# Reading a minibinder interface, variant by variant

The target is the SAF domain-containing protein from Cystobacterineae.

Target sequence: MNVSGGTPPSQGGSPMPWMVGLLVGGMVGMVLAGGGGYVLAKRQANKMRQGWNLVPVVVAAVDLAEDTVVTFDMISQRSVPEQFVTGSVVKPDSASYIVNQKILVPVLAGDPLLWSQFETKKQPVVLIAAQDIPTGVVLDTQDLIERRMPQELVTPSYVPKEDQPKVVGRTVSAPFRKGDPILWTHLQTEPAPVAPKRR

Starting binder sequence: DGSSSSSEKKYEIYQRIAEIEKEISELRKELDEKLAEYFEKLEQGKDSPEDLEELRAIQAEIDRLQAENEALLDELDAL

Folding the sequences together gives this model.
């Protein structure tokens, strides 16, 4: 059997692919929570007596093959140290959004699920109220900020960034609080421009 | 009257969309709460098939309402 022939193309000075894949694909610390990585981190935390937080993350409950449509029974949660949580890790408070979504890469049971592992989603940029906006105010660009949101969180009444020119100049028919999404249903019908066209 | 009737129809459609979105938001909150409870039960080995059926039922109602909103948007585009 030619074992050396299977390894020469890039194995000399490179890290082992499974180690890189484990680090990229998930939390080695979660699998190792009963193993060496977690033990080492726990000993360091005990010595420092720090306010180290464990936070829940969504993990695969079973092995997930490429192109599996995720169902509720395929996911669970696990507590991990906060420093192992990246921005792309799916958290339990948004776990419902990955259900009925197709995973694009295989994932091992116990590995954290990442947003990047699911079908590429548009993350529409929507308009958010920059401050409280009472009824009767004519919207201006200073009243608006932009925020990226997963498409699953965006409803049809949210105003996307590309429609900002259609909503600037409209009168607010129901108030917004700071941080509220701008909604078509809270704006009067699109007015004709008043200042440049007389009306 | 065609112009006035069309504007009233559009307003009615927007109102129904807003009602549906509110209902979806409430269902999503319920789904998130039940899912958190399910995860806790799962960690304790106290989960049941009824827990999963409840989650699936809430998701199905959200899906139905989203389909209704899609139909309303199609109706709006036809006006």
């Amino acid at each position: 059997m030619n074992v050396s022939g299977g390894t020469p193309p890039s194995q000399g000075g490179s890290p082992m692919p499974w180690m890189v894949g484990l680090l990229v694909g998930g939390m080695v610390g979660m699998v190792l929570a009963g193993g060496g990585g977690y033990v080492l981190a726990k000993r360091q935390a005990n010595k420092m007596r720090q306010g180290w937080n464990l936070v829940p993350v969504v993990v695969a409950a079973v092995d997930l093959a490429e192109d599996t449509v995720v169902t509720f029974d395929m996911i669970s949660q696990r507590s991990v140290p906060e420093q192992f949580v990246t921005g792309s890790v799916v958290k339990p408070d948004s776990a419902s959004y990955i259900v009925n979504q197709k995973i694009l890469v295989p994932v091992l049971a116990g590995d954290p699920l990442l947003w990047s592992q699911f079908e590429t989603k548009k993350q529409p940029v929507v308009l958010i109220a920059a401050q409280d906006i009472p009824t009767g105010v004519v919207l201006d660009t200073q009243d608006l900020i932009e925020r990226r949101m997963p498409q699953e969180l965006v409803t049809p009444s949210y105003v996307p960034k590309e429609d900002q020119p259609k909503v600037v100049g409209r009168t607010v028919s129901a108030p917004f609080r700071k941080g509220d999404p701008i909604l078509w249903t809270h704006l009067q019908t699109e007015p004709a421009p008043v200042a440049p066209k007389r009306r | 009257d065609g112009s006035s009737s069309s504007s009233e129809k559009k307003y009615e459609i927007y109102q129904r969309i807003a009602e549906i979105e509110k209902e979806i938001s409430e269902l999503r909150k319920e789904l998130d709460e039940k899912l958190a409870e399910y995860f806790e039960k799962l960690e304790q080995g106290k989960d049941s098939p009824e827990d999963l059926e409840e989650l699936r039922a809430i998701q199905a109602e959200i899906d139905r309402l989203q389909a209704e909103n899609e139909a309303l948007l199609d109706e709006l585009d036809a006006l």

All structures and binding effects here are computed predictions of the interface, not measurements.

## Helix contacts around target Ser96 and Phe72

Binder Arg28 packs on target Tyr97 and Leu73 on target Pro156, while binder Gln66 and Asn69 make no steady contact. By your best estimate, do R28H, Q66N, N69V and L73E together strengthen, weaken or preserve binding?

Result: They strengthen it, by this prediction, and become the baseline. The binder shifts. His28 keeps target Tyr97 and adds packing and a hydrogen bond to target Ser96, while the other mutated positions lack steady contact. Binder Asp32 gains contacts along target Asp93 to Ala95. Better anchoring here may explain the gain, though no mutation is isolated.

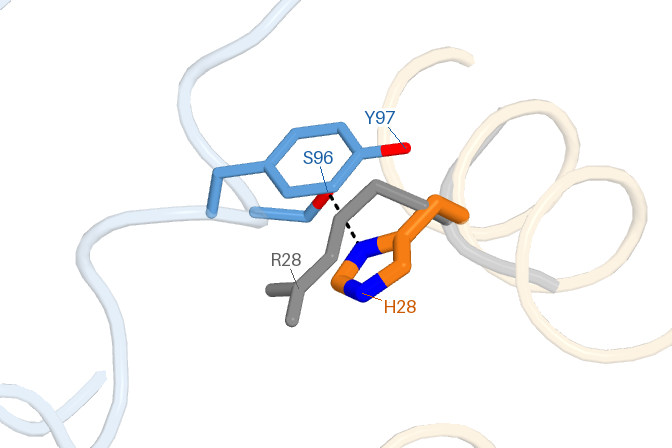
R28H beside target Ser96 and Tyr97, with the old side chain gray, the new one orange and target residues blue. The close-ups each come from a single predicted structure, whose polar contacts are dashed; the text goes by what most predictions agree on, which may be fewer bonds.

Binder Leu42 rests on target Ser76, Leu52 and Leu55 on target Phe72, and Asp63 hydrogen-bonds to target Asn100. Tighter or looser binding after L42F, L52K, L55D and D63A?

Result: Predicted to be much looser, with no reliable placement of the binder. Putting charges against an aromatic ring where leucines had packed is one plausible cost.

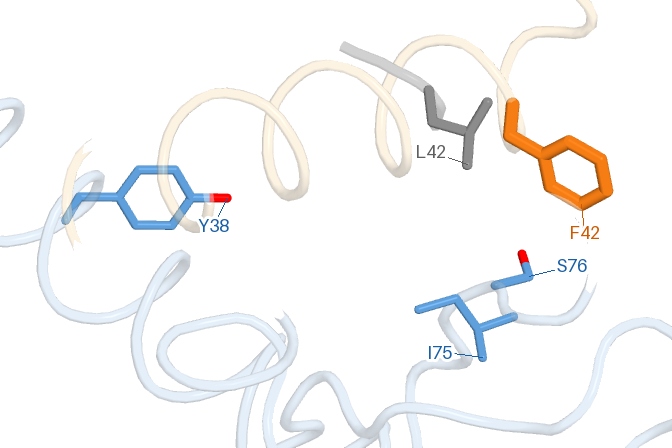
L42F with target Tyr38, Ile75 and Ser76.

Binder Asp32 hydrogen-bonds to target Ala95 and Ser96, Tyr38 grazes target Phe72, and Leu42 meets target Ser76. How do D32Y, Y38I and L42S affect recognition?

Result: Predicted recognition suffers. The binder sits differently, with Tyr32 on target Trp52 and Pro81, Ile38 brushing target Pro112 and Leu114, and Ser42 bonded to target Ser116. A bulky ring probably cannot replace aspartate's compact hydrogen bonding.

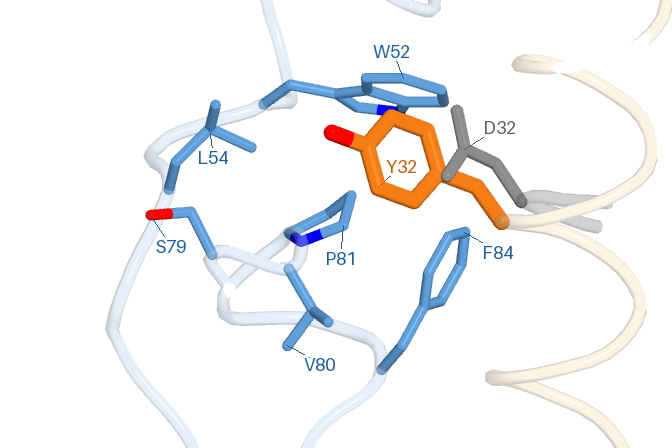
D32Y with target Trp52, Leu54, Ser79, Val80, Pro81 and Phe84.

Binder Leu35 and Leu55 share target Phe72, Leu35 also meets target Ala95, Asp63 bonds to target Asn100, and Gln44 has no steady partner. L35M, Q44W, L55I and D63L: good idea or bad idea?

Result: Bad idea, by this prediction; binding drops sharply and no dependable complex emerges. Altered packing or the loss of Asp63's hydrogen bond could contribute, but the effects cannot be separated.

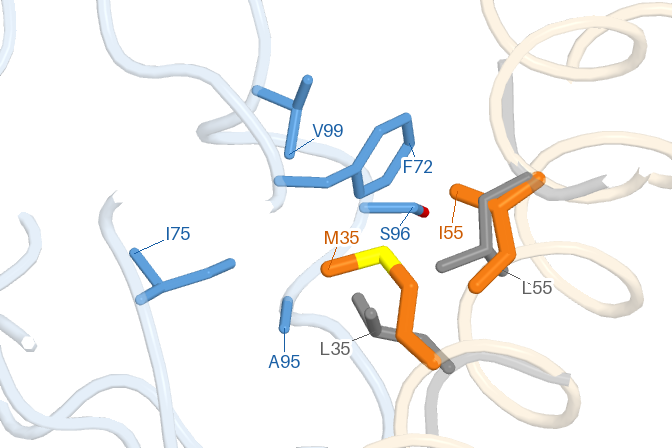
L35M and L55I with target Phe72, Ile75, Ala95, Ser96 and Val99.

## The first helix and the target strand at Ile75 to Gln77

Binder His28 and Asp32 bond to target Ser96, Phe39 covers target Ile75 to Gln77 and Pro92, and Glu73 lacks steady contact. Is the H28R, D32N, F39W, E73Y variant better than, worse than or the same as the baseline?

Result: Far worse in the prediction, with the binder's position uncertain. Arginine lacked histidine's bond to target Ser96 in the starting design, and tryptophan may crowd the strand.

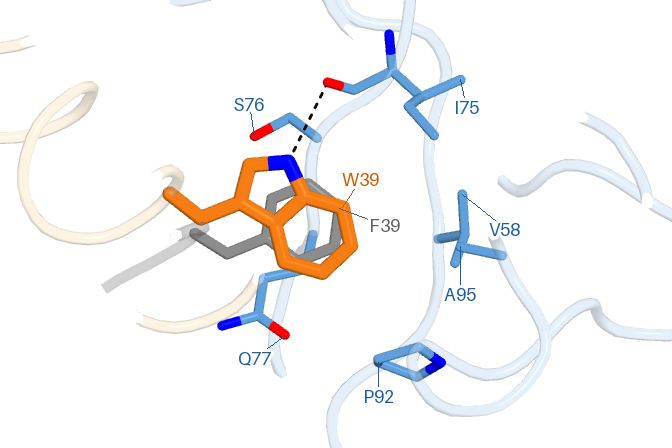
F39W with target Val58, Ile75, Ser76, Gln77, Pro92 and Ala95.

Binder Leu31 packs on target Phe72 and Ser96, Glu43 bonds to target Gln77, and Tyr14 now has no steady contact. Would you expect Y14I, L31F and E43R to strengthen, weaken or preserve binding?

Result: They weaken it greatly, by this estimate, leaving no trustworthy binding arrangement. Phenylalanine may be too large for the space leucine fills.

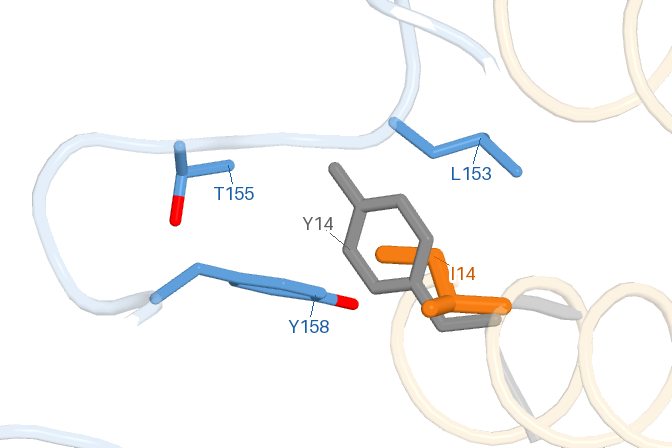
Y14I with target Leu153, Thr155 and Tyr158.

Binder Ser25 brushes target Tyr97, His28 holds target Ser96, Phe39 covers the strand, and Leu52 meets target Phe72. Tighter or looser after S25E, H28A, F39S and L52V?

Result: Much looser, as modelled, and the binder cannot be placed with confidence. Shrinking several contacting side chains probably removes too much packing.

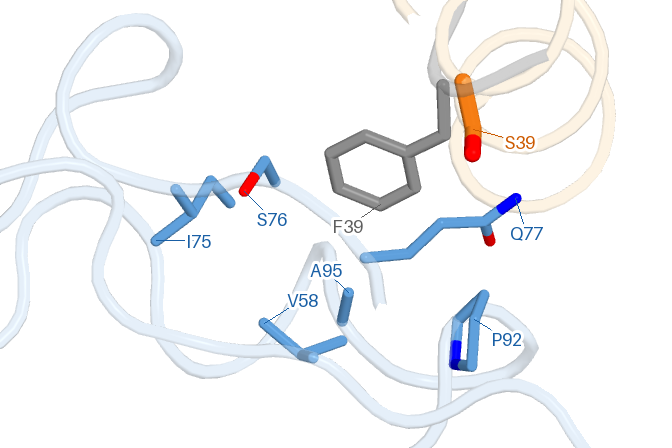
F39S with target Val58, Ile75, Ser76, Gln77, Pro92 and Ala95.

## Side chains surrounding target Phe72

Binder Leu55 packs on target Phe72, Ser25 and Glu40 graze target Tyr97 and Gln77 respectively, and Gln15 has no steady partner. What do Q15N, S25E, E40L and L55R do to recognition?

Result: Recognition is predicted to suffer. Arg55 still lies against target Phe72, but the other mutated residues make no steady contact, and binder Glu43 loses its bond to target Gln77. Arginine's charged tip may suit the ring's surroundings less than leucine does.

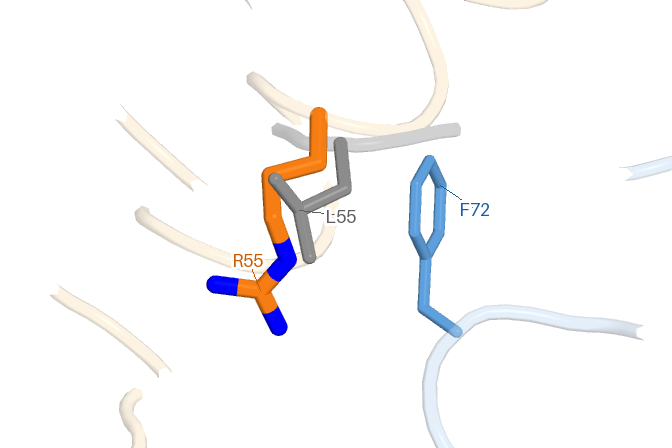
L55R with target Phe72.

Binder Leu35 touches target Phe72 and Ala95, Leu42 touches target Ser76, and Gln15 is free. Q15K, L35M and L42R: good idea or bad idea?

Result: Good idea; predicted affinity rises, and this becomes the baseline. In a shifted pose, Met35 also reaches target Ser96 and Val99, Arg42 bonds to the backbone of target Asp73 and Ile75, and Lys15 stays free. Binder Glu21 gains a salt bridge to target Arg147, though Glu43 loses its bond to target Gln77. Flexible methionine and arginine's hydrogen-bond donors seem to fit here. L35M also appeared in a much weaker variant, so the accompanying mutations matter.

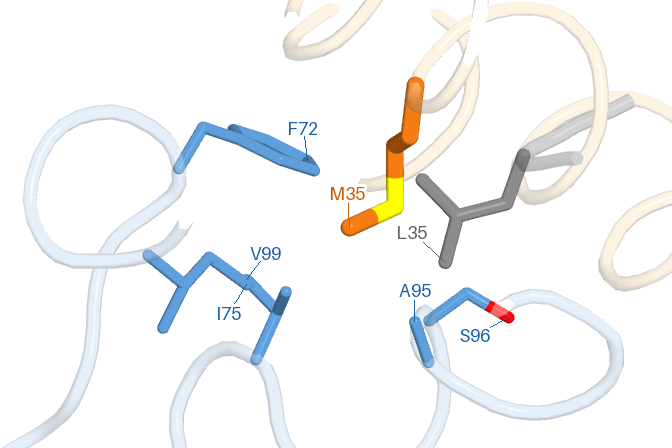
L35M with target Phe72, Ile75, Ala95, Ser96 and Val99.

Binder Met35 spans target Phe72 to Val99, Tyr38 skims target Phe72 and Asp73, and Gln59 packs on target Phe72. Is the M35F, Y38F, Q59W variant better, worse or the same?

Result: Predicted to be far worse, without a convincing docked structure. Rigid rings at binder positions 35 and 59 may overfill the space around target Phe72.

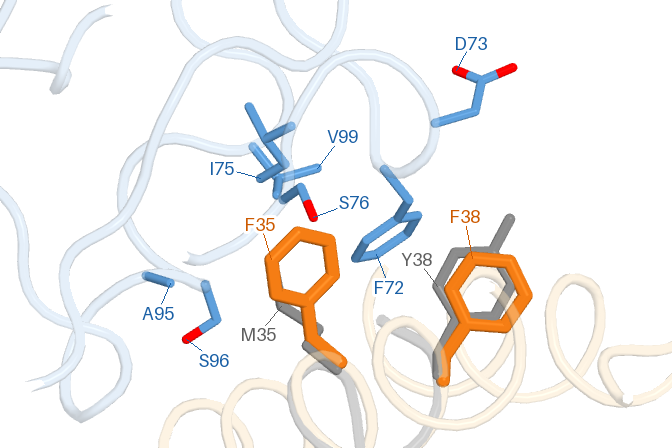
M35F and Y38F with target Phe72, Asp73, Ile75, Ser76, Ala95, Ser96 and Val99.

Binder Gln59 lies against target Phe72, and Glu70 makes no steady contact. What is your estimate for Q59L with E70D: stronger, weaker or unchanged binding?

Result: Stronger, by this prediction, and both mutations join the baseline. Leu59 packs on target Phe72, Val99 and Asn100, while Asp70 remains free. As the binder shifts, Arg42 gains a salt bridge to target Asp73 and Glu21 loses its bridge to target Arg147. Leucine is the likelier contributor, adding nonpolar packing without great bulk.

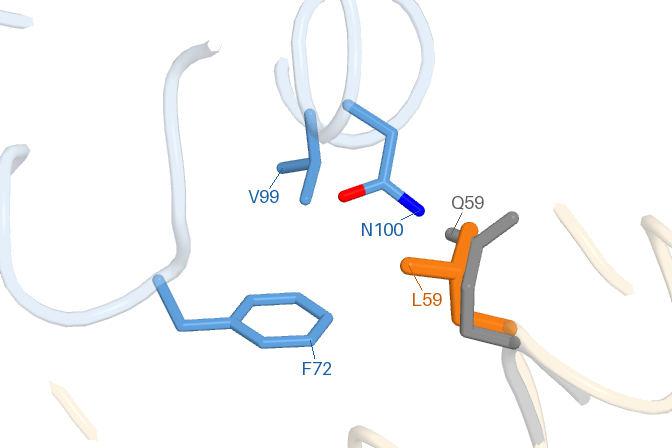
Q59L with target Phe72, Val99 and Asn100.

## Target Asp73 and the neighbouring backbone

Binder Arg42 pairs with target Asp73 and bonds to the backbone of target Phe72 and Ile75. Binder Leu52 meets target Phe72, and Glu73 grazes target Arg147. Tighter or looser after R42K, L52R and E73L?

Result: Much looser in the prediction. Lys42 bonds to the backbone of target Asp73 and touches Ser76, but the salt bridge is gone. Arg52 packs on target Phe72 and Asp73, Leu73 is free, and the shifted binder loses Met35's contact with target Val99. Lysine probably cannot reproduce the bonding of arginine's broad, flat tip.

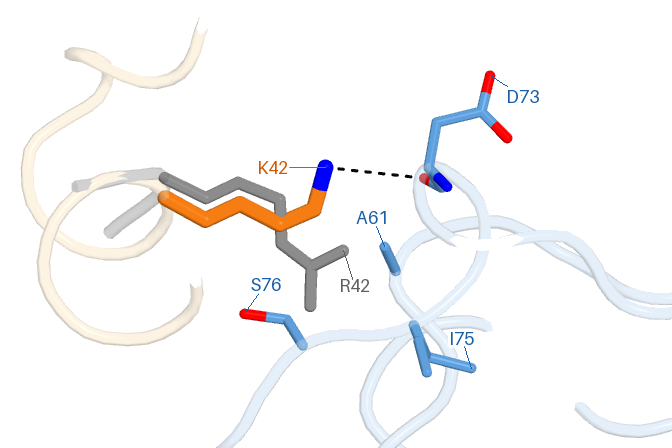
R42K with target Ala61, Asp73, Ile75 and Ser76.

Binder Arg42 makes those same bonds in the baseline, while Ser7 has no steady partner. How do S7E and R42V affect recognition?

Result: Predicted recognition suffers badly. Val42 makes no steady contact, and Glu7 merely brushes target Thr189. The binder shifts, separating Tyr38 from target Asp73 and Leu52 from target Phe72. Valine is short and cannot donate side-chain hydrogen bonds, which likely explains the loss.

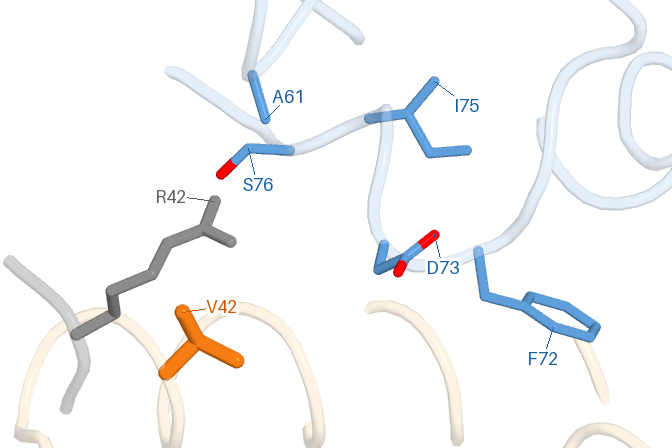
R42V with target Ala61, Phe72, Asp73, Ile75 and Ser76.

## Central packing and outer contacts

Binder Glu21 forms a salt bridge with target Arg148, Phe39 covers target Ile75 to Gln77, and Ser4 and Leu76 are free. S4D, E21K, F39V and L76K: good idea or bad idea?

Result: Bad idea; predicted binding drops. In a shifted pose, Lys21 pairs with target Glu162 instead, Val39 no longer reaches target Ile75, and Asp4 and Lys76 stay free. Thinner coverage of the strand may contribute.

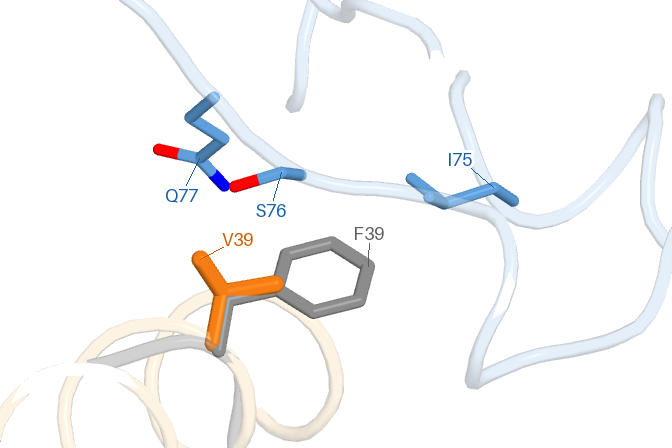
F39V with target Ile75, Ser76 and Gln77.

Binder Tyr38 now bonds to target Asp73, and Leu59 packs on target Phe72, Val99 and Asn100. Is the Y38L, L59M variant better, worse or the same?

Result: Far worse, as computed. Leu38 trades the hydrogen bond for packing on target Phe72, while Met59 keeps only target Val99 and Asn100. Binder Leu31 and Arg56 also leave that ring, although Phe39 reaches it. The missing hydroxyl and rearranged packing may both matter.

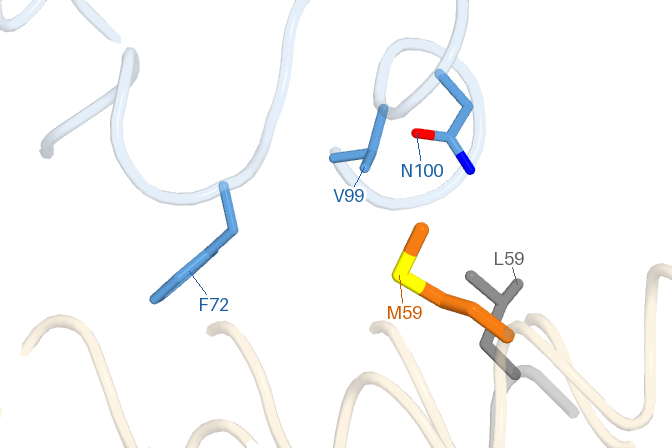
L59M with target Phe72, Val99 and Asn100.

Binder Asp32 grips target Asp93 to Ser96, Tyr14 rests on target Ile145, and Glu8 is free. Do you expect E8S, Y14V and D32N to strengthen, weaken or preserve binding?

Result: They weaken it, by this prediction. Asn32 retains the bonds to target Ala95 and Ser96 and adds one to the backbone of target Asp93, but Val14 and Ser8 make no steady contact. The shifted binder loses His28's backbone bond to target Ser96 and Met35's contact with target Val99. Those losses may matter more than the amide itself.

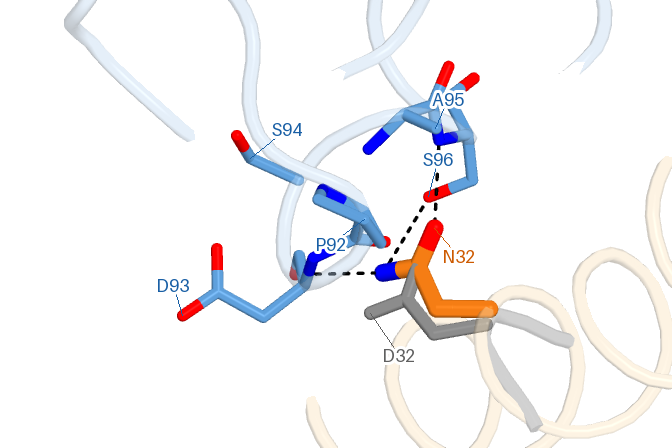
D32N with target Pro92, Asp93, Ser94, Ala95 and Ser96.

Binder Glu21 pairs with target Arg148, and Ala36 grazes target Gln77. Tighter or looser after E21R and A36P?

Result: Predicted to be much looser. Arg21 only brushes target Gln151, Pro36 packs on target Gln77, and the binder shifts, parting Met35 from target Val99. Charge reversal removes the salt bridge, and proline may distort the helix.

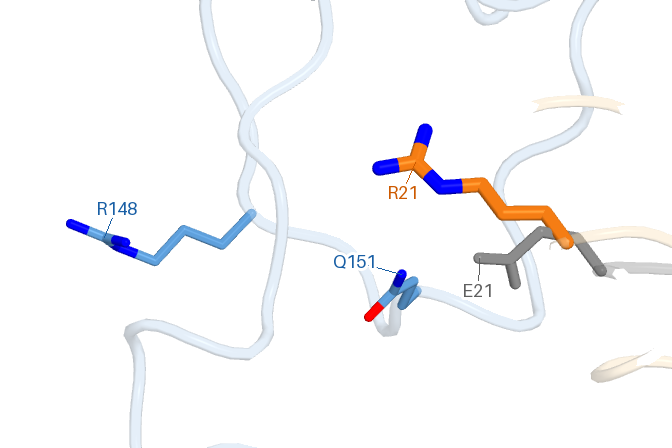
E21R with target Arg148 and Gln151.

## What this target wants from a binder

The best design carries Q15K, R28H, L35M, L42R, Q59L, Q66N, N69V, E70D and L73E. It is predicted to bind far better than the starting design, with a confidently modelled interface.

Final binder sequence: DGSSSSSEKKYEIYKRIAEIEKEISELHKELDEKMAEYFEKREQGKDSPEDLEELRAILAEIDRLNAEVDALEDELDAL

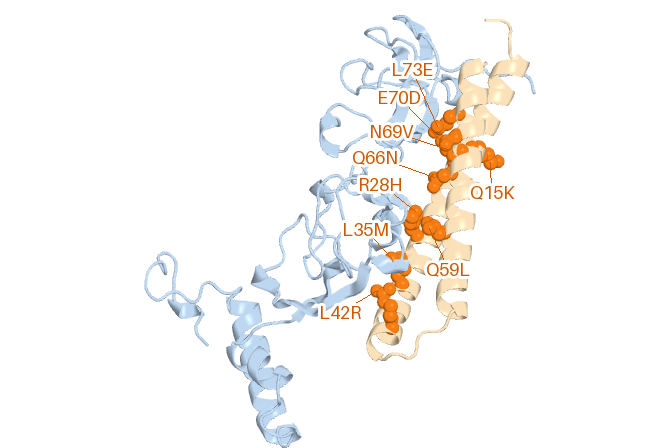
The final complex, with the target pale blue, the binder pale orange and side chains that differ from the start as orange spheres.

The predictions favor medium-sized nonpolar side chains around target Phe72: binder Leu31, Met35, Leu52, Leu55 and Leu59, with Met35 and Leu59 extending to target Val99. Binder Phe39 covers the strand from target Ile75 to Gln77.

They also favor polar anchors around that core. Binder His28 and Asp32 hydrogen-bond to target Ser96, Tyr38 and Arg42 hold target Asp73, and Arg42 also bonds to the nearby backbone. Further out, acidic Glu21 pairs with target Arg148, and Tyr14 rests on target Ile145.

The predictions disfavor larger rings or charges in place of the core's nonpolar residues, shrinking or enlarging binder Phe39, replacing Arg42 even with lysine, reversing the charge at binder position 21, and proline within the contacting helix. Since every variant combines mutations, these preferences remain inferences.